# Mutational analysis of a minibinder for acyl carrier protein

The target is a bacterial acyl carrier protein, possibly one domain of a larger chain. Its binding site combines helical surface with acidic loops.

Target sequence: MSASQQPPTSSADATAREISEWLKKYMSELLSLPASDINTATTFDRYGLDSSAAVGMTGDLGDWLGIEVDTAAPYEHPTIEKLSRALASDKRLLARRAAQAGKATGS

Starting binder, 79 residues: LFHIIYYLYEKVKRAKSPSEFPREDVKALLGDYFTEKEIDIAVMILREGVEQGDPEKAYRALLYMGRLAERRLARAANN

Computed backbone of the complex, before any changes:
Amino acid sequence: MSASQQPPTSSADATAREISEWLKKYMSELLSLPASDINTATTFDRYGLDSSAAVGMTGDLGDWLGIEVDTAAPYEHPTIEKLSRALASDKRLLARRAAQAGKATGS
Amino acid sequence: LFHIIYYLYEKVKRAKSPSEFPREDVKALLGDYFTEKEIDIAVMILREGVEQGDPEKAYRALLYMGRLAERRLARAANN
């Protein structure tokens, strides 16, 4: 679990944590559970997240991140931990987050 | 595409069993717009809408998938 495959970039790790926290809050609100009760290693299916809710989550997540999140993503990465890590490594997201940091007011 | 999604929503409202949405039928309707994985997901959404008695939830999810598919097709012309 403490794999050393993570590149030594704090930005990707910070992005993964940010996405994980967003997903925990999302699941917390969706399931009416405290965020502290959301285990990031438990599958969305085990929480009873059906396919329509999973698609809704990917939509809201994509809107927040500013990228197109594939509707298949929560099936390919079926936990908060896996999904947040997969998206934090996404080249489009990394590029967008860098640009977002530089364009907070300039649009 | 969205007229097809509305048609599917109406079918969920009238359906008695999730088996009324075989993959082949859903692919025939959505295959020009959705990838194979998206068709699999749409089938699950439709069947869940019947099983749960919640066609509105299924409709909302399919609408998002439709918007994403249209954006993807438009971006394919640019990328």
């Amino acid at each position: 679990m403490s794999a050393s495959q993570q590149p030594p970039t704090s930005s990707a790790d910070a992005t993964a944590r940010e996405i994980s926290e967003w997903l925990k809050k999302y699941m917390s609100e969706l399931l009416s559970l405290p965020a502290s009760d959301i285990n990031t290693a438990t599958t969305f299916d085990r929480y009873g997240l059906d396919s329509s809710a999973a698609v809704g989550m990917t939509g809201d997540l994509g809107d927040w991140l500013g990228i197109e999140v594939d509707t298949a993503a929560p099936y390919e990465h079926p936990t908060i931990e896996k999904l947040s890590r997969a998206l934090a490594s996404d080249k489009r997201l990394l590029a967008r987050r860098a640009a977002q940091a530089g364009k907070a007011t300039g649009s | 595409l969205f007229h097809i999604i509305y048609y599917l929503y109406e079918k969920v409202k009238r359906a008695k069993s999730p088996s009324e949405f075989p993959r082949e039928d859903v692919k025939a309707l959505l295959g020009d717009y959705f990838t194979e994985k998206e068709i699999d997901i749409a089938v699950m959404i439709l069947r869940e809408g019947v099983e749960q008695g919640d066609p509105e939830k299924a409709y909302r999810a399919l609408l998002y998938m439709g918007r994403l598919a249209e954006r993807r097709l438009a971006r394919a012309a640019n990328n």

The site comprises the target's helical residues Ser51, Ser52, Val55, Thr58, Gly59, Tyr75 and Glu76, with Asp50 and Glu68 through Ala72 in loops. The binder engages it through helices 3 and 4. All structures and binding effects reported here are computed, not measured. Each variant is compared with the incumbent, the best design so far.

## 1. A58E

A58E scores below the starting design. The binder's Ala58, in helix 4, only grazes the target's Ser52. With glutamate there, the model cannot place the binder reliably, so contacts offer no explanation, although added negative charge may suit this acidic site poorly.

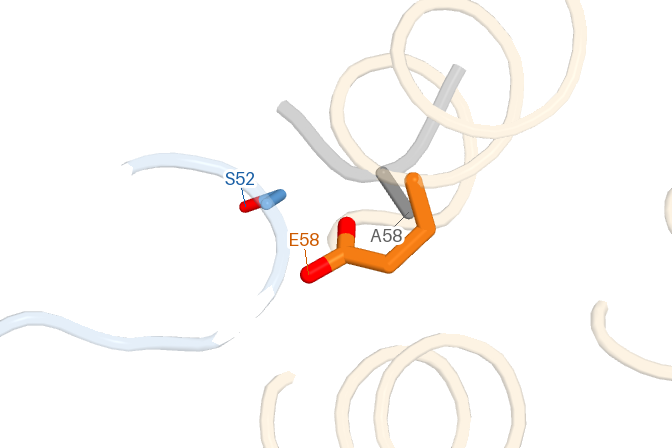
A58E near the target's Ser52, with the old side chain gray, the new one orange and target residues blue. These views use one predicted model apiece and draw its polar contacts as dashes; the text follows the consensus of the predictions, so the two can differ.

## 2. E38H and L68Q

With E38H and L68Q, the binder is far more likely to bind, by the model. In helix 3, Glu38 sits near the like-charged Asp70 of the target; His38 instead hydrogen-bonds to Asp70 and Thr71 and rests against Ala72. In helix 4, Gln68 retains the leucine's packing on the target's Glu68, reaches Asp70 and hydrogen-bonds to the backbone of Val69 and Thr71.

The binder's Ile45 and Tyr64 lose some packing. Relieved repulsion and better polar pairing plausibly outweigh this, though neither mutation is tested alone. Both carry forward in the new incumbent.

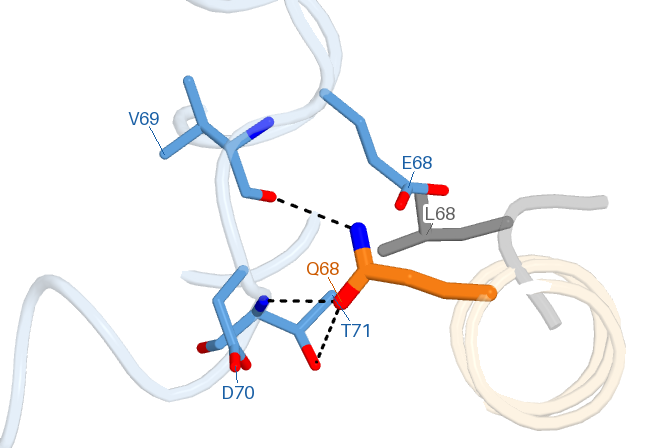
L68Q beside the target's Glu68, Val69, Asp70 and Thr71.

## 3. K57R

K57R scores about level with the incumbent and is not retained. Like lysine, arginine at this helix 4 position forms a salt bridge with the target's Asp50 and packs against Ser52. Either positive side chain appears adequate.

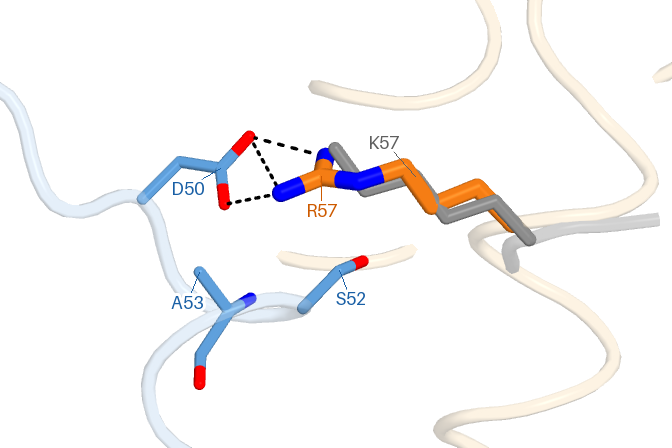
K57R with the target's Asp50, Ser52 and Ala53.

## 4. A61Y

A61Y is far inferior by the score. The binder's Ala61, in helix 4, lies against the target's Ser52 and Val55. Tyrosine keeps these contacts and reaches Gly56, while the binder's Glu48 gains a hydrogen bond to Ser52. Despite these additions, the ring is probably too bulky for such a close approach.

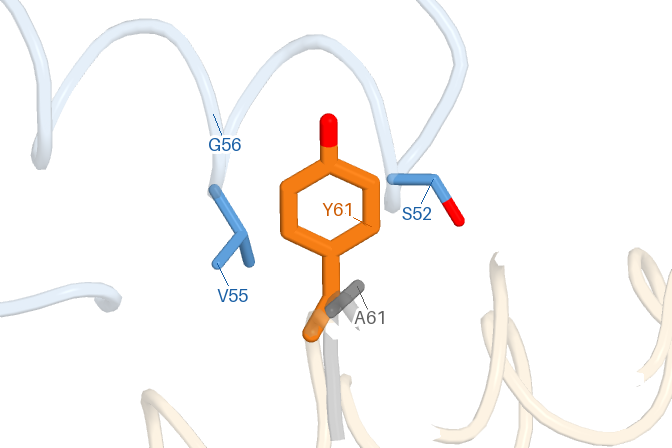
A61Y facing the target's Ser52, Val55 and Gly56.

## 5. M44R and R71Q

Together, M44R and R71Q make binding less likely, by the model. In helix 3, arginine packs on the target's Tyr75 as methionine does. In helix 4, glutamine gives up Arg71's salt bridge and packing with the target's Glu68, leaving only marginal contact. The binder's Glu48 also loses its hydrogen bond to the Ser52 backbone. Weaker pairing with Glu68 may contribute, but the two mutations cannot be separated.

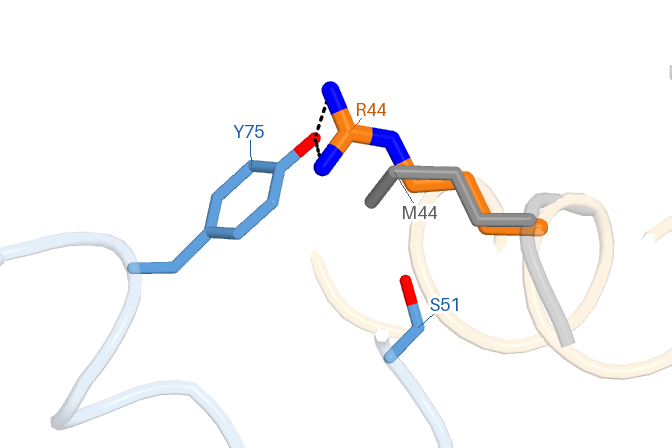
M44R near the target's Ser51 and Tyr75.

## 6. M65E

M65E scores far below the incumbent. Met65, in the binder's helix 4, covers the target's Val55 and Thr71, and the variant has no dependable docked arrangement. A carboxylate would be costly to bury against this largely nonpolar patch, which may account for the decline.

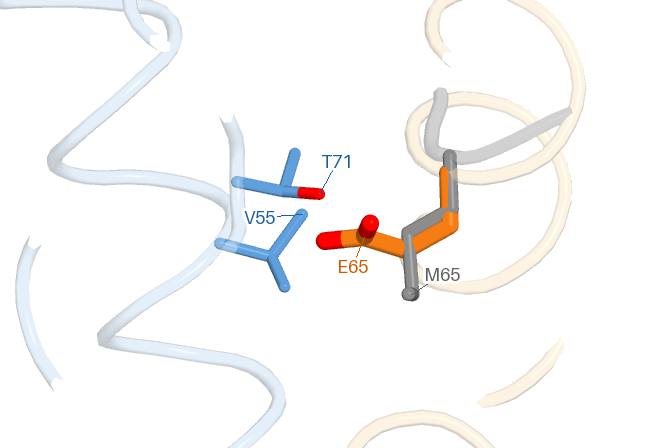
M65E, laid onto the incumbent's pose, with the target's Val55 and Thr71.

## 7. E48L and Q68Y

The variant carrying E48L and Q68Y is much less likely to bind, by the model. Although close to the target's acidic Asp50, Glu48 in helix 3 hydrogen-bonds to the Ser51 side chain and the backbone of Ser51 and Ser52. Leucine merely packs on Asp50.

Tyr68 lies along the target's loop and hydrogen-bonds to Asp70, but lacks glutamine's backbone bonds. The binder's His38 loses Ala72, and its Tyr64 trades Thr71 for Gly56. Lost hydrogen bonds at either mutated position could be responsible.

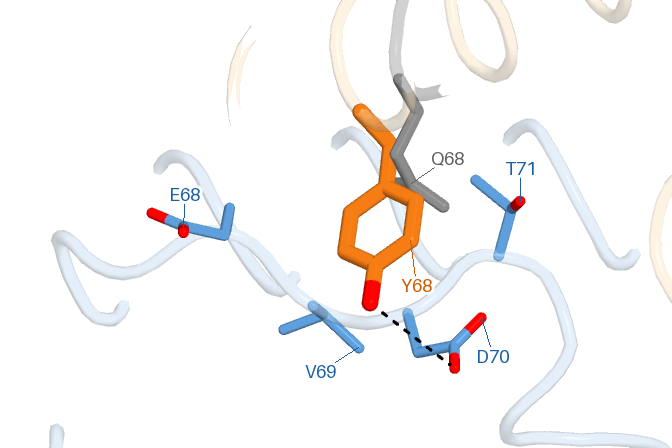
Q68Y alongside the target's Glu68, Val69, Asp70 and Thr71.

## 8. R71H

R71H leaves the score essentially unchanged, and the incumbent stands. Histidine replaces arginine's salt bridge to the target's Glu68 with a hydrogen bond, and the binder's Glu48 loses its bond to the Ser52 backbone. A hydrogen-bonding partner for Glu68 may therefore suffice.

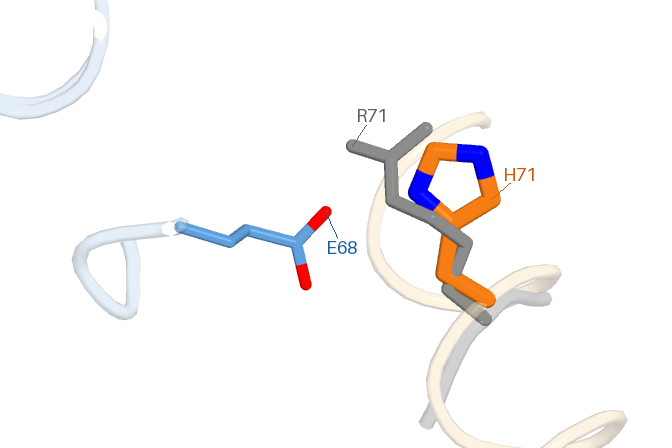
R71H opposite the target's Glu68.

## 9. I45M

By the score, I45M is far inferior. The binder's Ile45, in helix 3, packs on the target's Ser51, whereas methionine also extends to Ser52 and Val55. These added contacts do not explain the result; compact, branched isoleucine may simply fit better.

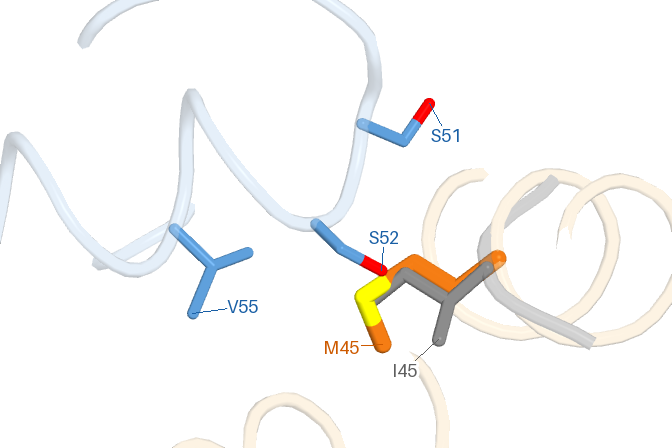
I45M with the target's Ser51, Ser52 and Val55.

## 10. I41L

I41L scores above the incumbent. In helix 3, Ile41 packs on the target's Ala72 and Tyr75. Leucine keeps Ala72 but exchanges Tyr75 for Val55 and Thr71, the patch also covered by the binder's Met65. Branching farther from the backbone probably lets it fill this space better. Although the binder's Glu48 loses its bond to the Ser52 backbone, the variant becomes the incumbent.

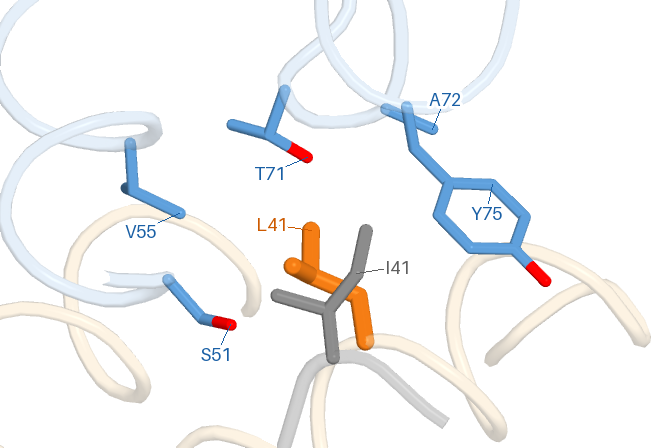
I41L among the target's Ser51, Val55, Thr71, Ala72 and Tyr75.

## 11. K57L

The model rates K57L as less likely to bind. Leucine preserves packing on the target's Ser52 but cannot form the salt bridge with Asp50. Since arginine keeps that bridge and is tolerated, positive charge appears to be the useful property here.

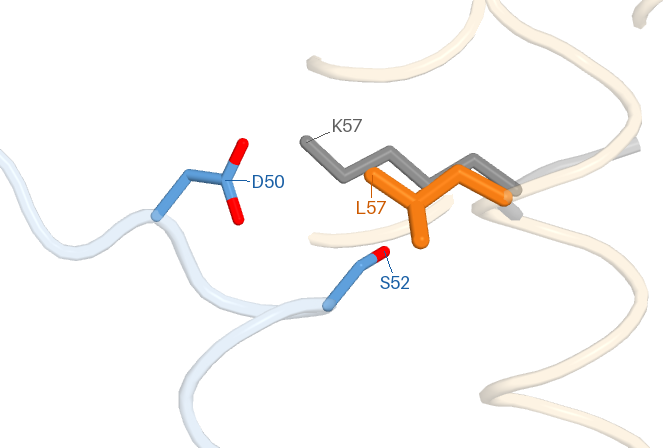
K57L beside the target's Asp50 and Ser52.

## 12. H3D and H38E

Combining H3D with H38E gives a score far below the incumbent's. Position 3, in the binder's helix 1, has no stable target contact with either residue. Glu38 replaces histidine's hydrogen bond to the target's Asp70 with a like-charge approach. The binder's Gln68 loses a hydrogen bond to Thr71, while Glu48 regains the Ser52 backbone. Renewed repulsion is the likelier cause, though an indirect effect of H3D is not excluded.

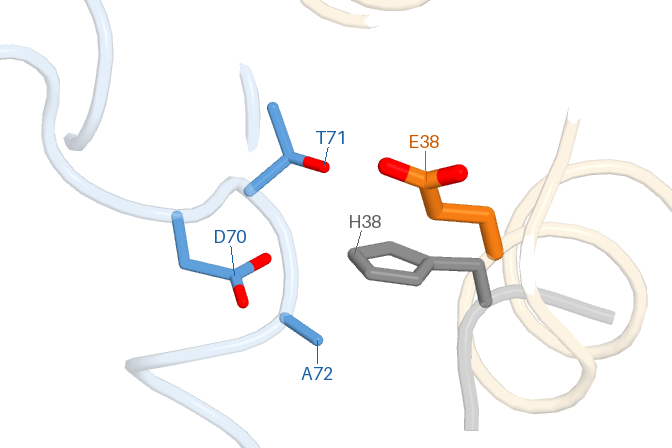
H38E near the target's Asp70, Thr71 and Ala72.

## 13. I45F

I45F is much inferior by the score. Isoleucine's contact with the target's Ser51 gives way to a complex the model cannot settle. Taken with the methionine result, this suggests little room for longer or bulkier side chains at binder position 45.

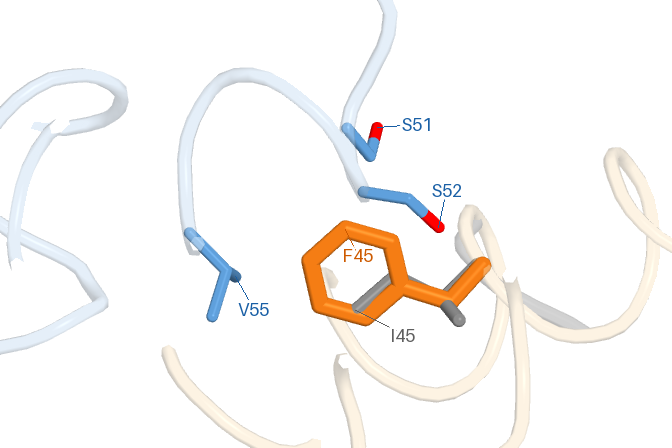
I45F, superimposed on the incumbent's pose, with the target's Ser51, Ser52 and Val55.

## 14. A61M

A61M makes binding far less likely, by the model. Methionine contacts the same target residues as alanine, Ser52 and Val55, and the binder's Glu48 recovers its bond to the Ser52 backbone. No lost contact accounts for the drop, but crowding would fit both this variant and A61Y.

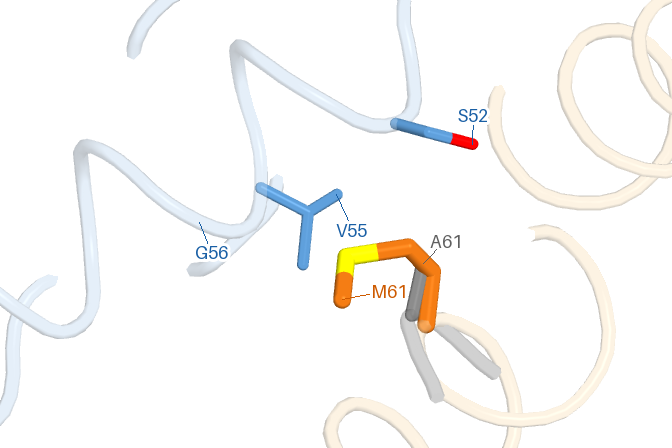
A61M facing the target's Ser52, Val55 and Gly56.

## 15. D40I and M44G

The pair D40I and M44G, both in helix 3, scores below the incumbent. Asp40 hydrogen-bonds to the target's Tyr75, and Met44 packs against it. Ile40 only brushes that tyrosine, and Gly44 leaves it, making slight contact with Ser51. The binder's Glu48 regains the Ser52 backbone. The weakened hold on Tyr75 may be responsible, and glycine could also destabilize the helix.

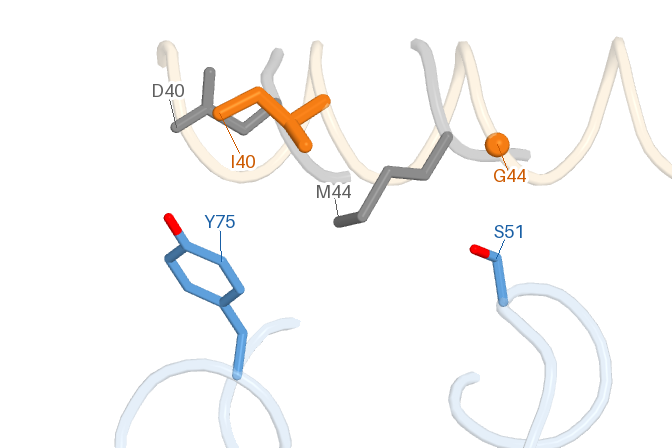
M44G and D40I with the target's Ser51 and Tyr75.

## 16. M44Q and A61N

M44Q with A61N is far inferior by the score. Gln44 trades packing on the target's Tyr75 for a hydrogen bond to Ser51. Asn61 hydrogen-bonds to the Ser52 backbone and still touches Val55. The binder's Glu48 gains bonds to Ser52, but Tyr64 loses Val55 and Gln68 loses a bond to Thr71. The new polar contacts apparently cannot offset lost packing or crowding at position 61, though neither mutation is isolated.

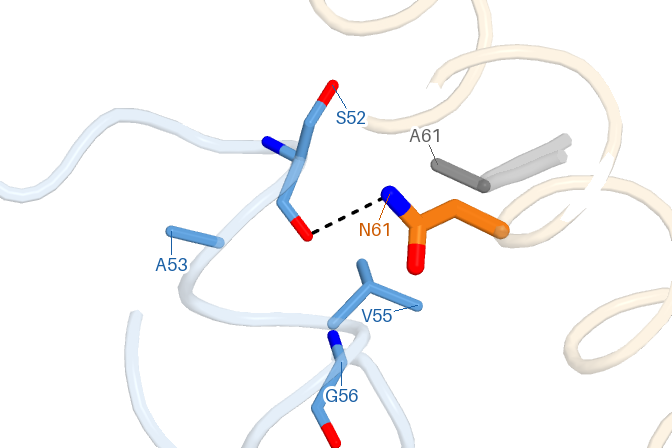
A61N beside the target's Ser52, Ala53, Val55 and Gly56.

## 17. A61L and M65Y

A variant with A61L and M65Y scores far below the incumbent. Ala61 and Met65 both pack on the target's Val55, and enlarging them leaves no trustworthy binding arrangement. Overpacking is plausible, as with other substitutions at position 61, but tyrosine's share is unknown.

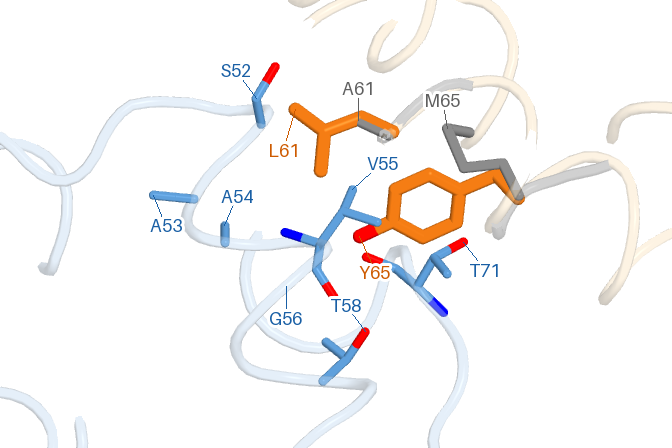
M65Y and A61L, laid onto the incumbent's pose, near the target's Ser52, Val55, Thr58 and Thr71.

## Final design and target preferences

The best design is variant 10, carrying E38H, I41L and L68Q. It scores far above the starting binder, and its interface is predicted with confidence.

Final sequence: LFHIIYYLYEKVKRAKSPSEFPREDVKALLGDYFTEKHIDLAVMILREGVEQGDPEKAYRALLYMGRQAERRLARAANN

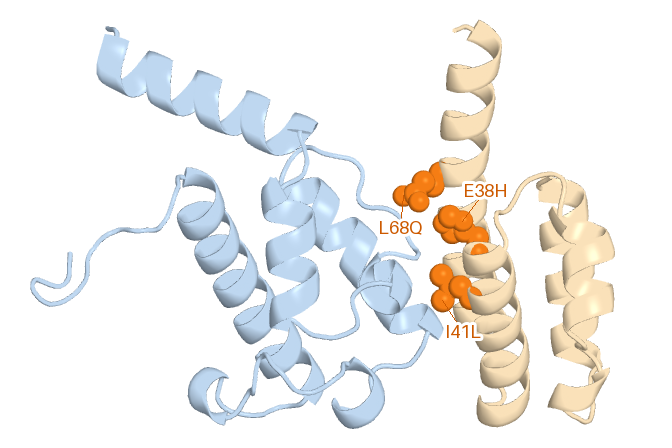
The final complex, with the target pale blue, the binder pale orange and side chains that differ from the start as orange spheres.

The predictions favor a closely fitted nonpolar center. The binder's Leu41, Met65 and Tyr64 cover the target's Val55 and Thr71, while small Ala61 and compact Ile45 sit against Ser52 and Ser51, respectively. Met44 and Asp40 hold the target's Tyr75.

Around this center, the model prefers polar partners: lysine or arginine at binder position 57 for the target's Asp50, and arginine or histidine at 71 for its Glu68. Evidence from paired mutations also supports His38 for Asp70, Gln68 for the loop backbone and Glu48 for Ser51. The binder's Lys37 pairs with the target's Glu76 but remains untested.

The predictions disfavor larger side chains at binder positions 45 and 61, glutamate at 58, 65 and probably 38, and loss of the positive charge at 57. Additional contacts alone do not ensure stronger predicted binding.